Engineer: The target is an alpha/beta hydrolase from Rhizobium laguerreae, possibly a single domain. Its site is a beta strand flanked by helices and loops.

Target sequence: MNDVVSAEGFADAHARIAFVGLSQGAIVALDAVASGRWRIGALVSFAGLLPPQRISSASRDTPVLLVHGGRDTTIPATASTLAAAQLGAAGFKVELDIEPGVGHTISSSGAEKALAFLKQTLA

Starting minibinder, 64 residues: MELGLRFRRDSESVDDFLIIIFFDDDDDLHVRVFDNGIEVVLTKENPSQTIKVNGITVDVSLED

Structure prediction before any mutation:
Amino acid sequence: MNDVVSAEGFADAHARIAFVGLSQGAIVALDAVASGRWRIGALVSFAGLLPPQRISSASRDTPVLLVHGGRDTTIPATASTLAAAQLGAAGFKVELDIEPGVGHTISSSGAEKALAFLKQTLA
Amino acid sequence: MELGLRFRRDSESVDDFLIIIFFDDDDDLHVRVFDNGIEVVLTKENPSQTIKVNGITVDVSLED
């Protein structure tokens, strides 16, 4: 299942790879990077959470953007606040954007922020 | 060429997705949906693609 990104999750050639996930997909992406399996050029999490775990410093070069709606009733926005704190403490470069008035979804503003982030980090 | 990316909801609720975006050695852009093998490739000749994932439409482009 790893043929696209190839290999052992620490390859420097992955700098031009990004994961973009929503909800469960964001949880899968965050787990993959936080566990140290993957070092990539960018991770964008919409409305996700970071499962409880020991965070590997081996993948901390991966820039992370967490976007979360402040009115999300499926996964509370505090899940992204906690993920930002945990990843930051492990040495990750993390941007956090809590969007007031947004529920469990991707807003136009959130999508624009993700695009700007990806342009800067995959360049 | 610059990345363009838009997300459009097909319904009031959204489901999950995970996509993998990467440039290959020829600077062609690959957008792959995790776990089902769907992939589109954007090139200079075909610089725009649309992917539908779990009620969300993702418009991807390479801009000059």
């Amino acid at each position: 299942m790893n043929d696209v990104v190839s290999a052992e999750g620490f390859a420097d050639a992955h700098a031009r790879i990004a994961f973009v996930g929503l909800s469960q997909g964001a949880i899968v992406a965050l787990d993959a990077v936080a566990s140290g399996r993957w070092r990539i050029g960018a991770l964008v999490s919409f409305a996700g959470l970071l499962p409880p775990q020991r965070i590997s410093s081996a993948s901390r070069d991966t820039p992370v953007l967490l976007v979360h709606g402040g009115r999300d009733t499926t996964i509370p926005a505090t899940a992204s606040t906690l993920a930002a704190a945990q990843l930051g403490a492990a040495g990750f470069k993390v941007e956090l954007d809590i969007e007031p008035g947004v529920g469990h979804t991707i807003s136009s503003s959130g999508a624009e922020k993700a695009l700007a982030f990806l342009k800067q980090t995959l360049a | 060429m610059e990345l363009g990316l838009r997300f459009r909801r097909d319904s009031e609720s959204v489901d999950d997705f995970l996509i993998i975006i990467f440039f290959d050695d020829d600077d062609d852009l690959h957008v792959r949906v995790f776990d089902n093998g769907i992939e589109v490739v954007l090139t200079k000749e075909n610089p725009s693609q649309t992917i539908k994932v779990n009620g969300i439409t993702v418009d991807v482009s390479l801009e000059d």

How do they meet?

Analyst: Every structure and binding outcome here is computed, not measured. The binder's second strand pairs with the target's strand: binder F17, I19, I21 and F23 form backbone hydrogen bonds with target L22, V20, A18 and R16, respectively. The binder's first strand lies against target I106 and the helix spanning A111 to K119. Each trial is compared with the baseline, the best design so far.

Engineer: Are the binder changes F7E, D15R and D35R harmful or helpful to the complex?

Analyst: Very harmful, the prediction says. Binder F7 rests against target I106 and A111, whereas glutamate hydrogen-bonds to target T105. The new arginines only graze the target. Losing hydrophobic cover is a likely cost, though no change is isolated.

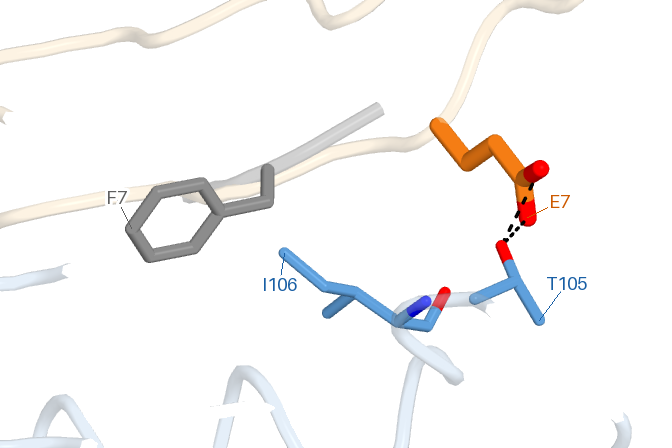
F7E near target T105 and I106, with the old side chain gray, the new orange and target residues blue. In every panel, a dashed line is a polar contact in that particular model; the text follows the consensus of the predictions, so the two can differ.

Engineer: Do L3M, R9Y and F23I make it bind better?

Analyst: No, predicted binding stays about the same, so the baseline stands. Methionine keeps leucine's contacts with target L115 and L118. Tyrosine adds hydrogen bonds to target T105 and I106, and isoleucine reaches target L122 while preserving strand pairing. These extra contacts bring no clear gain.

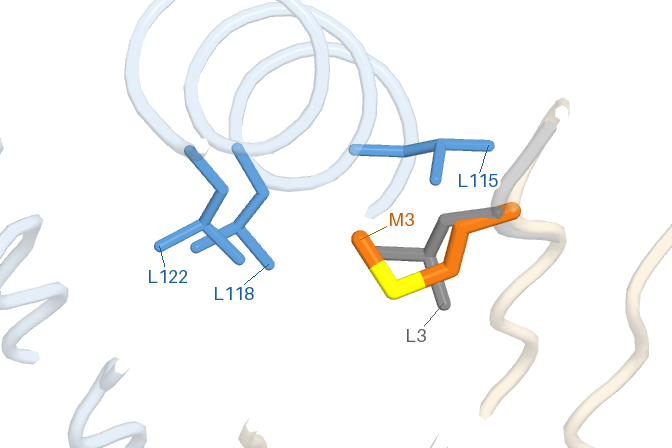
L3M beside target L115, L118 and L122.

Engineer: Do F7I, F17Q, L18Q and D27A leave affinity intact?

Analyst: No, predicted affinity drops sharply, and the binder cannot be placed reliably. In the baseline, binder F17 covers target V20, G21, L22 and I106, binder L18 meets target G25 and V28, and binder D27 forms a salt bridge with target R16. Glutamines probably suit those nonpolar surfaces poorly, and alanine cannot form the bridge.

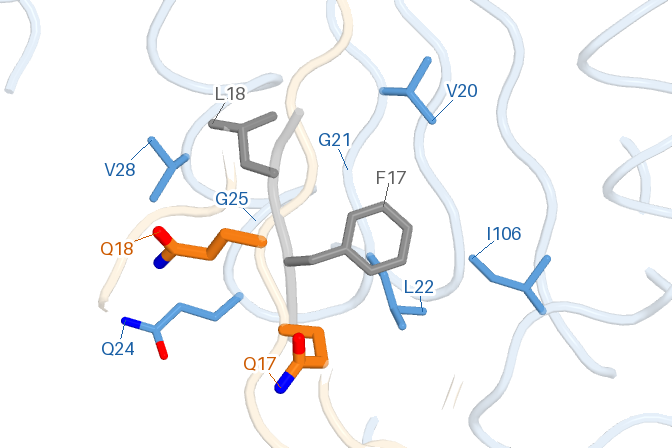
F17Q and L18Q with target V20, L22, G25, V28 and I106.

Engineer: A colleague thinks the F7L, I21W, R32L variant binds more poorly. Is that true?

Analyst: Yes, far more poorly in the prediction, with no dependable arrangement. Tryptophan may crowd the strand pairing at target A18, but replacing the ring against target I106, or the arginine against target V4, could also matter.

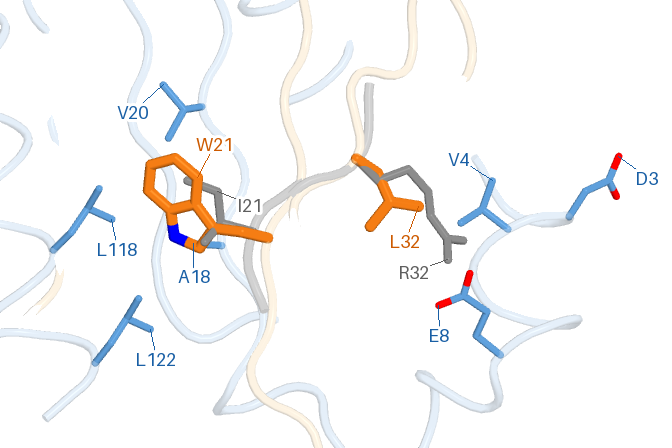
I21W and R32L with target V4, A18, V20 and L118.

Engineer: Imagine only F17M, I19V and D35R differ from the baseline. How does affinity compare?

Analyst: It is predicted to be comparable, and nothing is kept. Methionine still touches target V20 and L22, though not G21 or I106, while valine loses side-chain contact with target V20. Both retain their backbone bonds, which may explain the tolerance. Arginine finds no lasting partner.

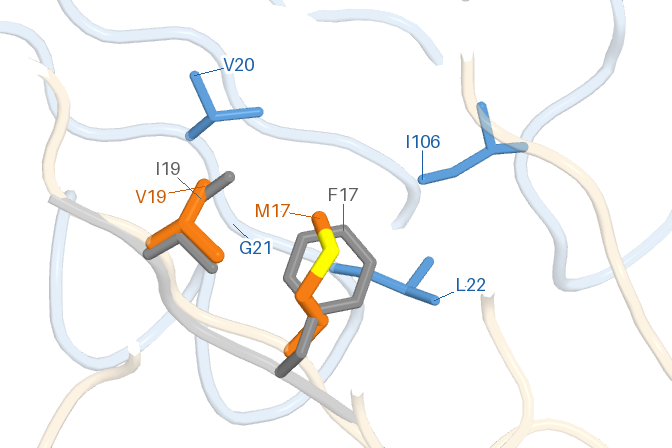
F17M and I19V beside target V20, G21, L22 and I106.

Engineer: Are R9Q, I21L and F22E harmful or helpful?

Analyst: Helpful, by prediction, and all three enter the baseline. Glutamine hydrogen-bonds to target T105, which arginine only brushed. Leucine adds packing against target A18 to the existing backbone bond. Glutamate keeps contact with target I17 but gives up V4, and binder D24 gains a backbone hydrogen bond to target R16. A closer fit along the strand may contribute.

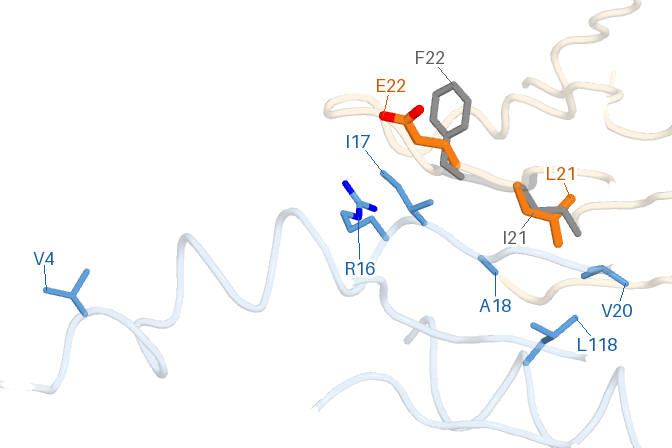
I21L and F22E near target V4, R16, I17 and A18.

Engineer: Do E2R, L3F and F7N improve binding?

Analyst: No, modelled binding is much worse. Arginine removes the salt bridge to target K119, and asparagine abandons the ring's contacts with target F46, I106 and A111. Binder F3 keeps target L118 but trades L115 for V20. The first strand seems to lose both charge pairing and a hydrophobic anchor.

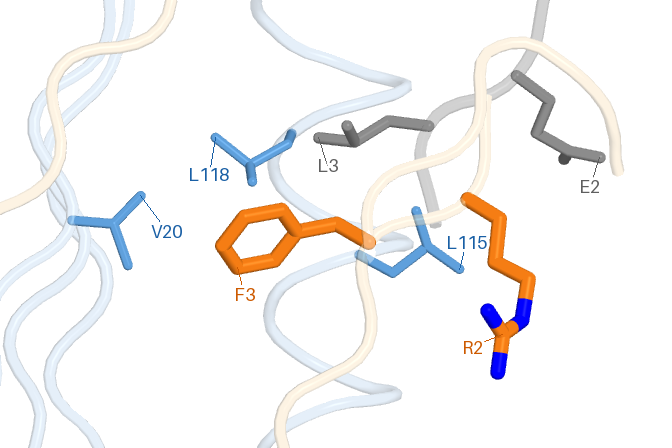
L3F and E2R near target V20, L115 and L118.

Engineer: Does affinity stay intact with G4D, E22D and D24N?

Analyst: No, computed affinity falls. Binder position 4 still skims target L115, and position 22 still meets target I17. Asparagine trades a backbone bond to target R16 for packing there and a bond to target A13. Binder D27 also loses its salt bridge with that arginine, a possible cause.

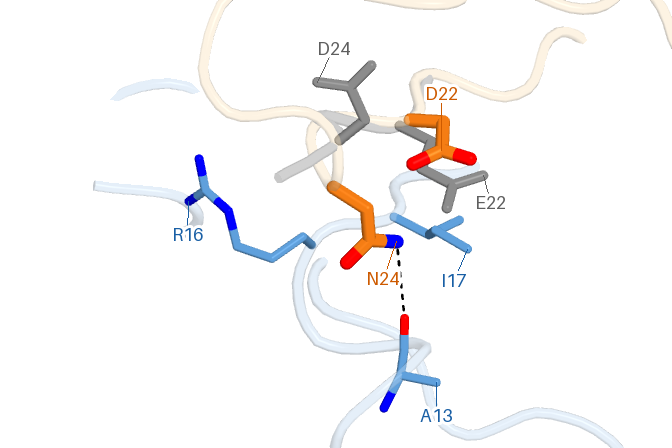
D24N and E22D beside target A13, R16 and I17.

Engineer: My colleague expects D16P, L18M, I19L and I56F to weaken binding. Do they?

Analyst: No, predicted binding strengthens, making this the baseline. Methionine keeps leucine's contacts with target F19, G25 and V28 and adds A29. Binder F56 settles against target L22 and I106, where isoleucine hardly reached the former. Proline retains target S23 and Q24, perhaps stiffening the binder's loop, and binder L19 stays paired. Broader hydrophobic coverage plausibly helps, but the credit belongs to the set.

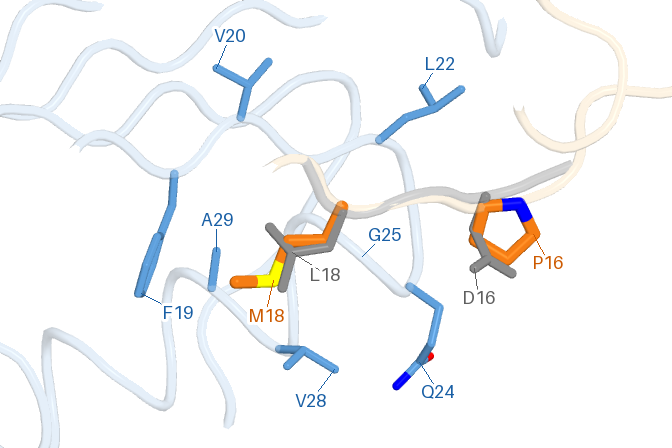
L18M and D16P with target F19, Q24, G25, V28 and A29.

Engineer: Picture the baseline with L5V, D15K, F17A and F23E. How does its affinity compare?

Analyst: Far lower, as modelled. Alanine keeps the backbone bond but loses the ring's packing against target L22 and I106, and glutamate loses target L122. Valine gains target L115, while lysine remains peripheral. Strand pairing apparently needs support from nonpolar side chains.

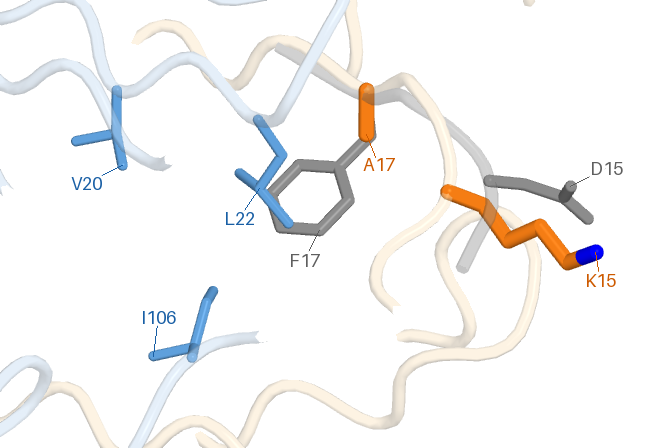
F17A and D15K near target V20, L22 and I106.

Engineer: Do E22R, N36T and N54G harm or help the complex?

Analyst: They are predicted to help, and are carried forward. Arginine lies against target I17 as glutamate did, and neither loop position steadily touches the target before or after. Binder M18 gains target G21, while binder F7 loses target A111. These contacts do not explain the improvement.

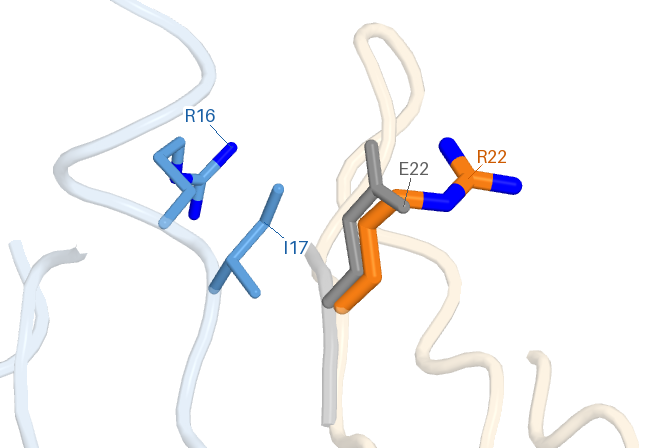
E22R beside target R16 and I17.

Engineer: Is binding better with V14A, L19S, I20P and L21M?

Analyst: No, it is predicted to be far worse, with no trustworthy placement. In the baseline, binder V14 touches target L22, H104 and T105, and binder positions 19 to 21 run along target A18 to V20. Proline lacks a backbone amide hydrogen and may distort the binder's sheet, while alanine and serine offer less hydrophobic surface.

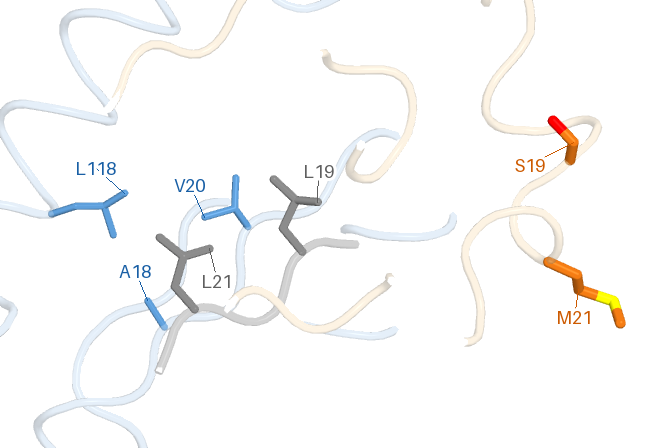
L21M and L19S overlaid on the earlier pose, with target A18, V20 and L118.

Engineer: Do L3F, L21M and R22I preserve affinity?

Analyst: No, expected affinity falls steeply. The binder shifts, and the backbone bond to target A18 passes from binder position 21 to 22, with methionine now against target I17 and F19. Binder F3 retains target L115 and L118, but binder V14 leaves target H104 and T105. The strands appear to slip out of register.

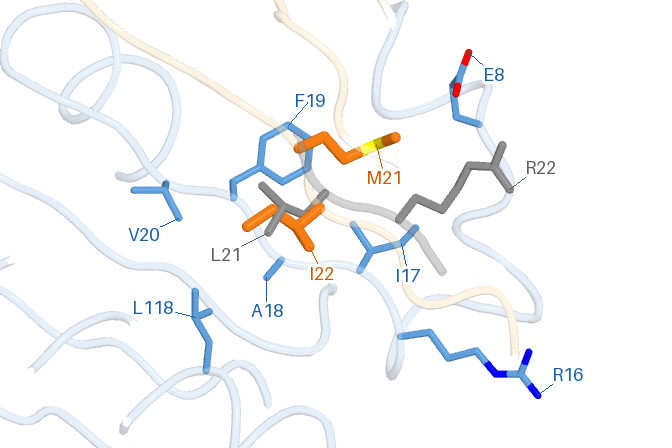
L21M and R22I with target I17, A18 and F19.

Engineer: Is it true, as my colleague suspects, that L19P, L21N and D27Q reduce binding?

Analyst: Yes, the predicted loss is large, and no convincing complex emerges. The replaced leucines pair with target V20 and A18, and the aspartate bridges to target R16. Proline cannot donate a backbone hydrogen bond, asparagine is polar and glutamine is uncharged, so both pairing and charge attraction probably suffer.

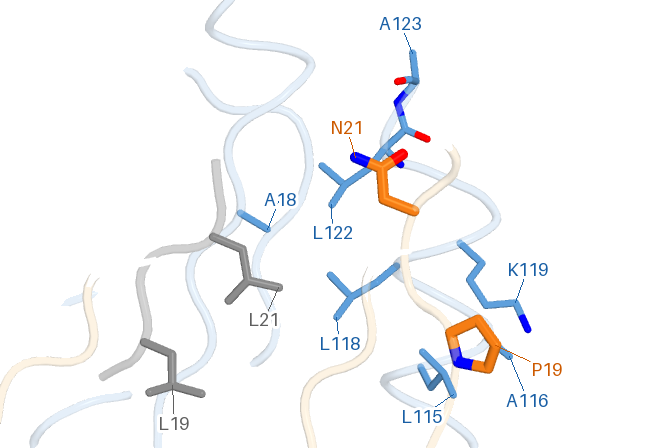
L21N and L19P overlaid on the earlier pose, with target A18, L115, L118 and L122.

Engineer: Suppose the changes are L3I, L5H and D24N. How does affinity compare?

Analyst: Lower, in the prediction. Isoleucine only skims target L115 and L118, where leucine sat snugly. Histidine adds hydrogen bonds to the backbone of target A111 and L115, and asparagine keeps the bond to target R16. Looser packing at binder position 3 may outweigh the new bonds.

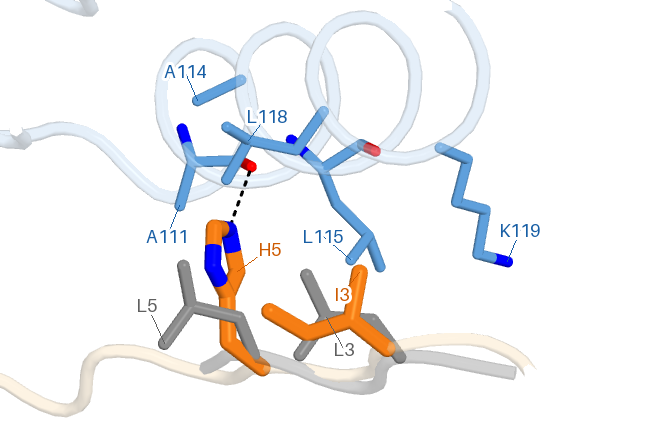
L5H and L3I beside target A111, A114, L115 and L118.

Engineer: Are L3S, L5F, P16A and F56M harmful or helpful?

Analyst: Strongly harmful, as computed. Serine gives up packing against target L115 and L118, although binder F5 now covers both. Alanine keeps proline's contacts, and methionine loses target L22. Binder E2 also loses its salt bridge, and binder F17 leaves target I106, so several losses may add up.

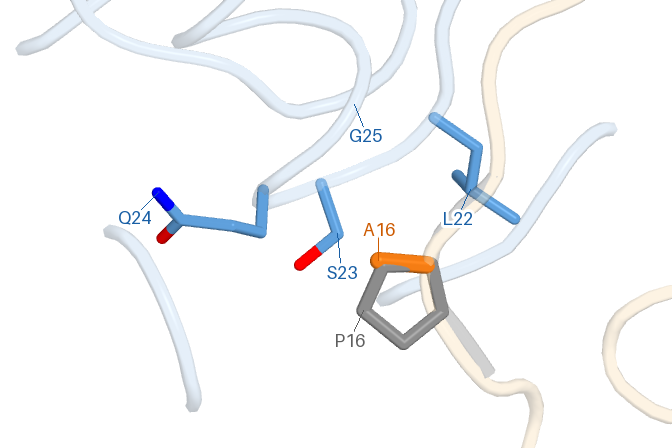
P16A near target L22, S23, Q24 and G25.

Engineer: Do E2S, M18L and R22E make it bind better?

Analyst: No, predicted binding is about level, and the baseline stays. Serine loses the salt bridge to target K119, suggesting it is dispensable here. Leucine keeps target F19, G25 and A29, trading G21 and V28 for V20. Binder position 22 meets target I17 with either charge.

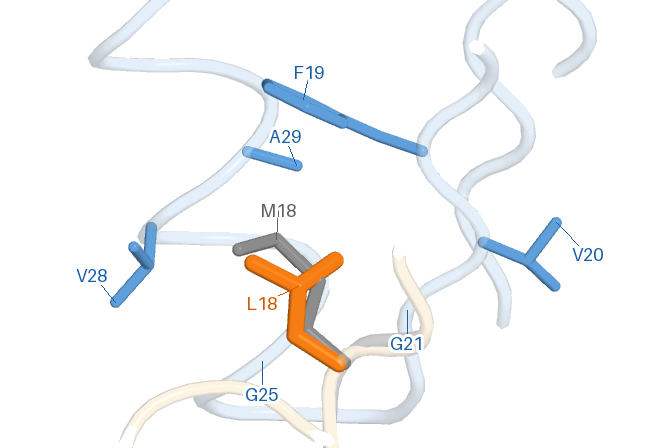
M18L with target F19, V20, G25 and A29.

Engineer: Do E2S, M18L and D25E leave affinity intact?

Analyst: Yes, modelled affinity holds, without displacing the baseline. Serine and leucine behave as in the previous trial. Glutamate reaches target F10, where aspartate had no stable contact, but brings no evident benefit.

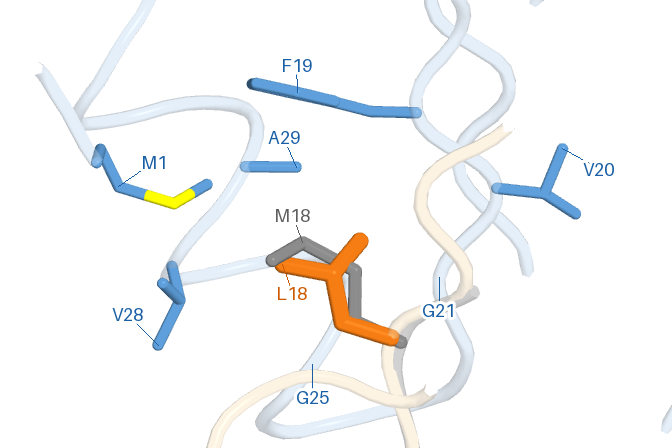
M18L near target F19, G21, V28 and A29.

Engineer: My colleague thinks the Q9H, L21F, F23Y variant binds more poorly. Does it?

Analyst: No, predicted binding is comparable, so the baseline remains. Histidine bonds to the backbone of target I106 in place of glutamine's bond to target T105. Phenylalanine adds packing against target V20, and tyrosine against target L122. Both keep their backbone bonds, so these rings seem compatible with the pairing.

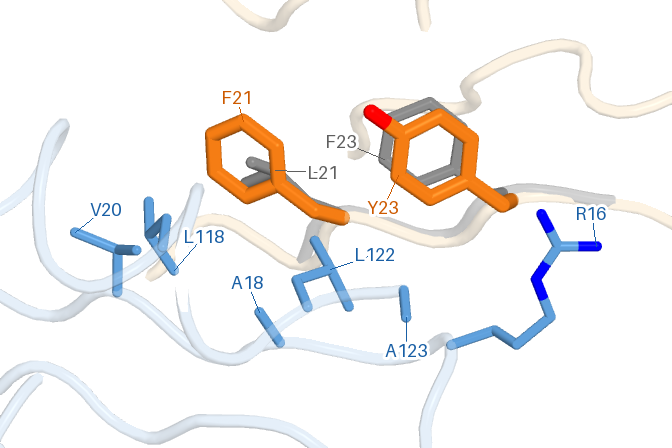
L21F and F23Y beside target R16, A18, V20 and L122.

Engineer: Which design is best overall?

Analyst: The one carrying R9Q, D16P, L18M, I19L, I21L, F22R, N36T, N54G and I56F, which is predicted to bind far better than the start, with a confidently modelled interface.

Its sequence: MELGLRFRQDSESVDPFMLILRFDDDDDLHVRVFDTGIEVVLTKENPSQTIKVGGFTVDVSLED

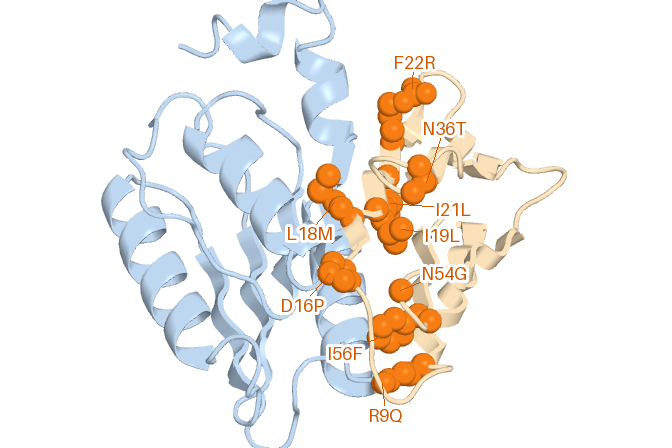
The final complex, with the target pale blue, the binder pale orange and side chains that differ from the start as orange spheres.

Engineer: What does this target want from a binder?

Analyst: The changes come in groups, so preferences at single positions are inferences. The predictions favor a strand held in register, with binder positions 17, 19, 21 and 23 bonded to target L22, V20, A18 and R16. Largely hydrophobic side chains suit it: phenylalanine or methionine at 17, leucine, isoleucine or valine at 19, leucine, isoleucine or phenylalanine at 21, and phenylalanine, tyrosine or isoleucine at 23.

Around that strand, they favor binder F7 and F56 against target I106, methionine or leucine at binder 18 against the helix bearing target G25, and leucine or methionine at binder 3 against target L115 and L118. At the edges, binder Q9 bonds to target T105, and binder D27 pairs its charge with target R16. Charge at binder positions 2 and 22 looks more negotiable.

The predictions disfavor sets that put proline or small polar residues in the middle of the pairing strand, replace binder F7, strip hydrophobic bulk from binder 3 or 17, or break the salt bridge to target R16. Tryptophan and methionine at binder 21 also appear only in variants predicted to bind far worse.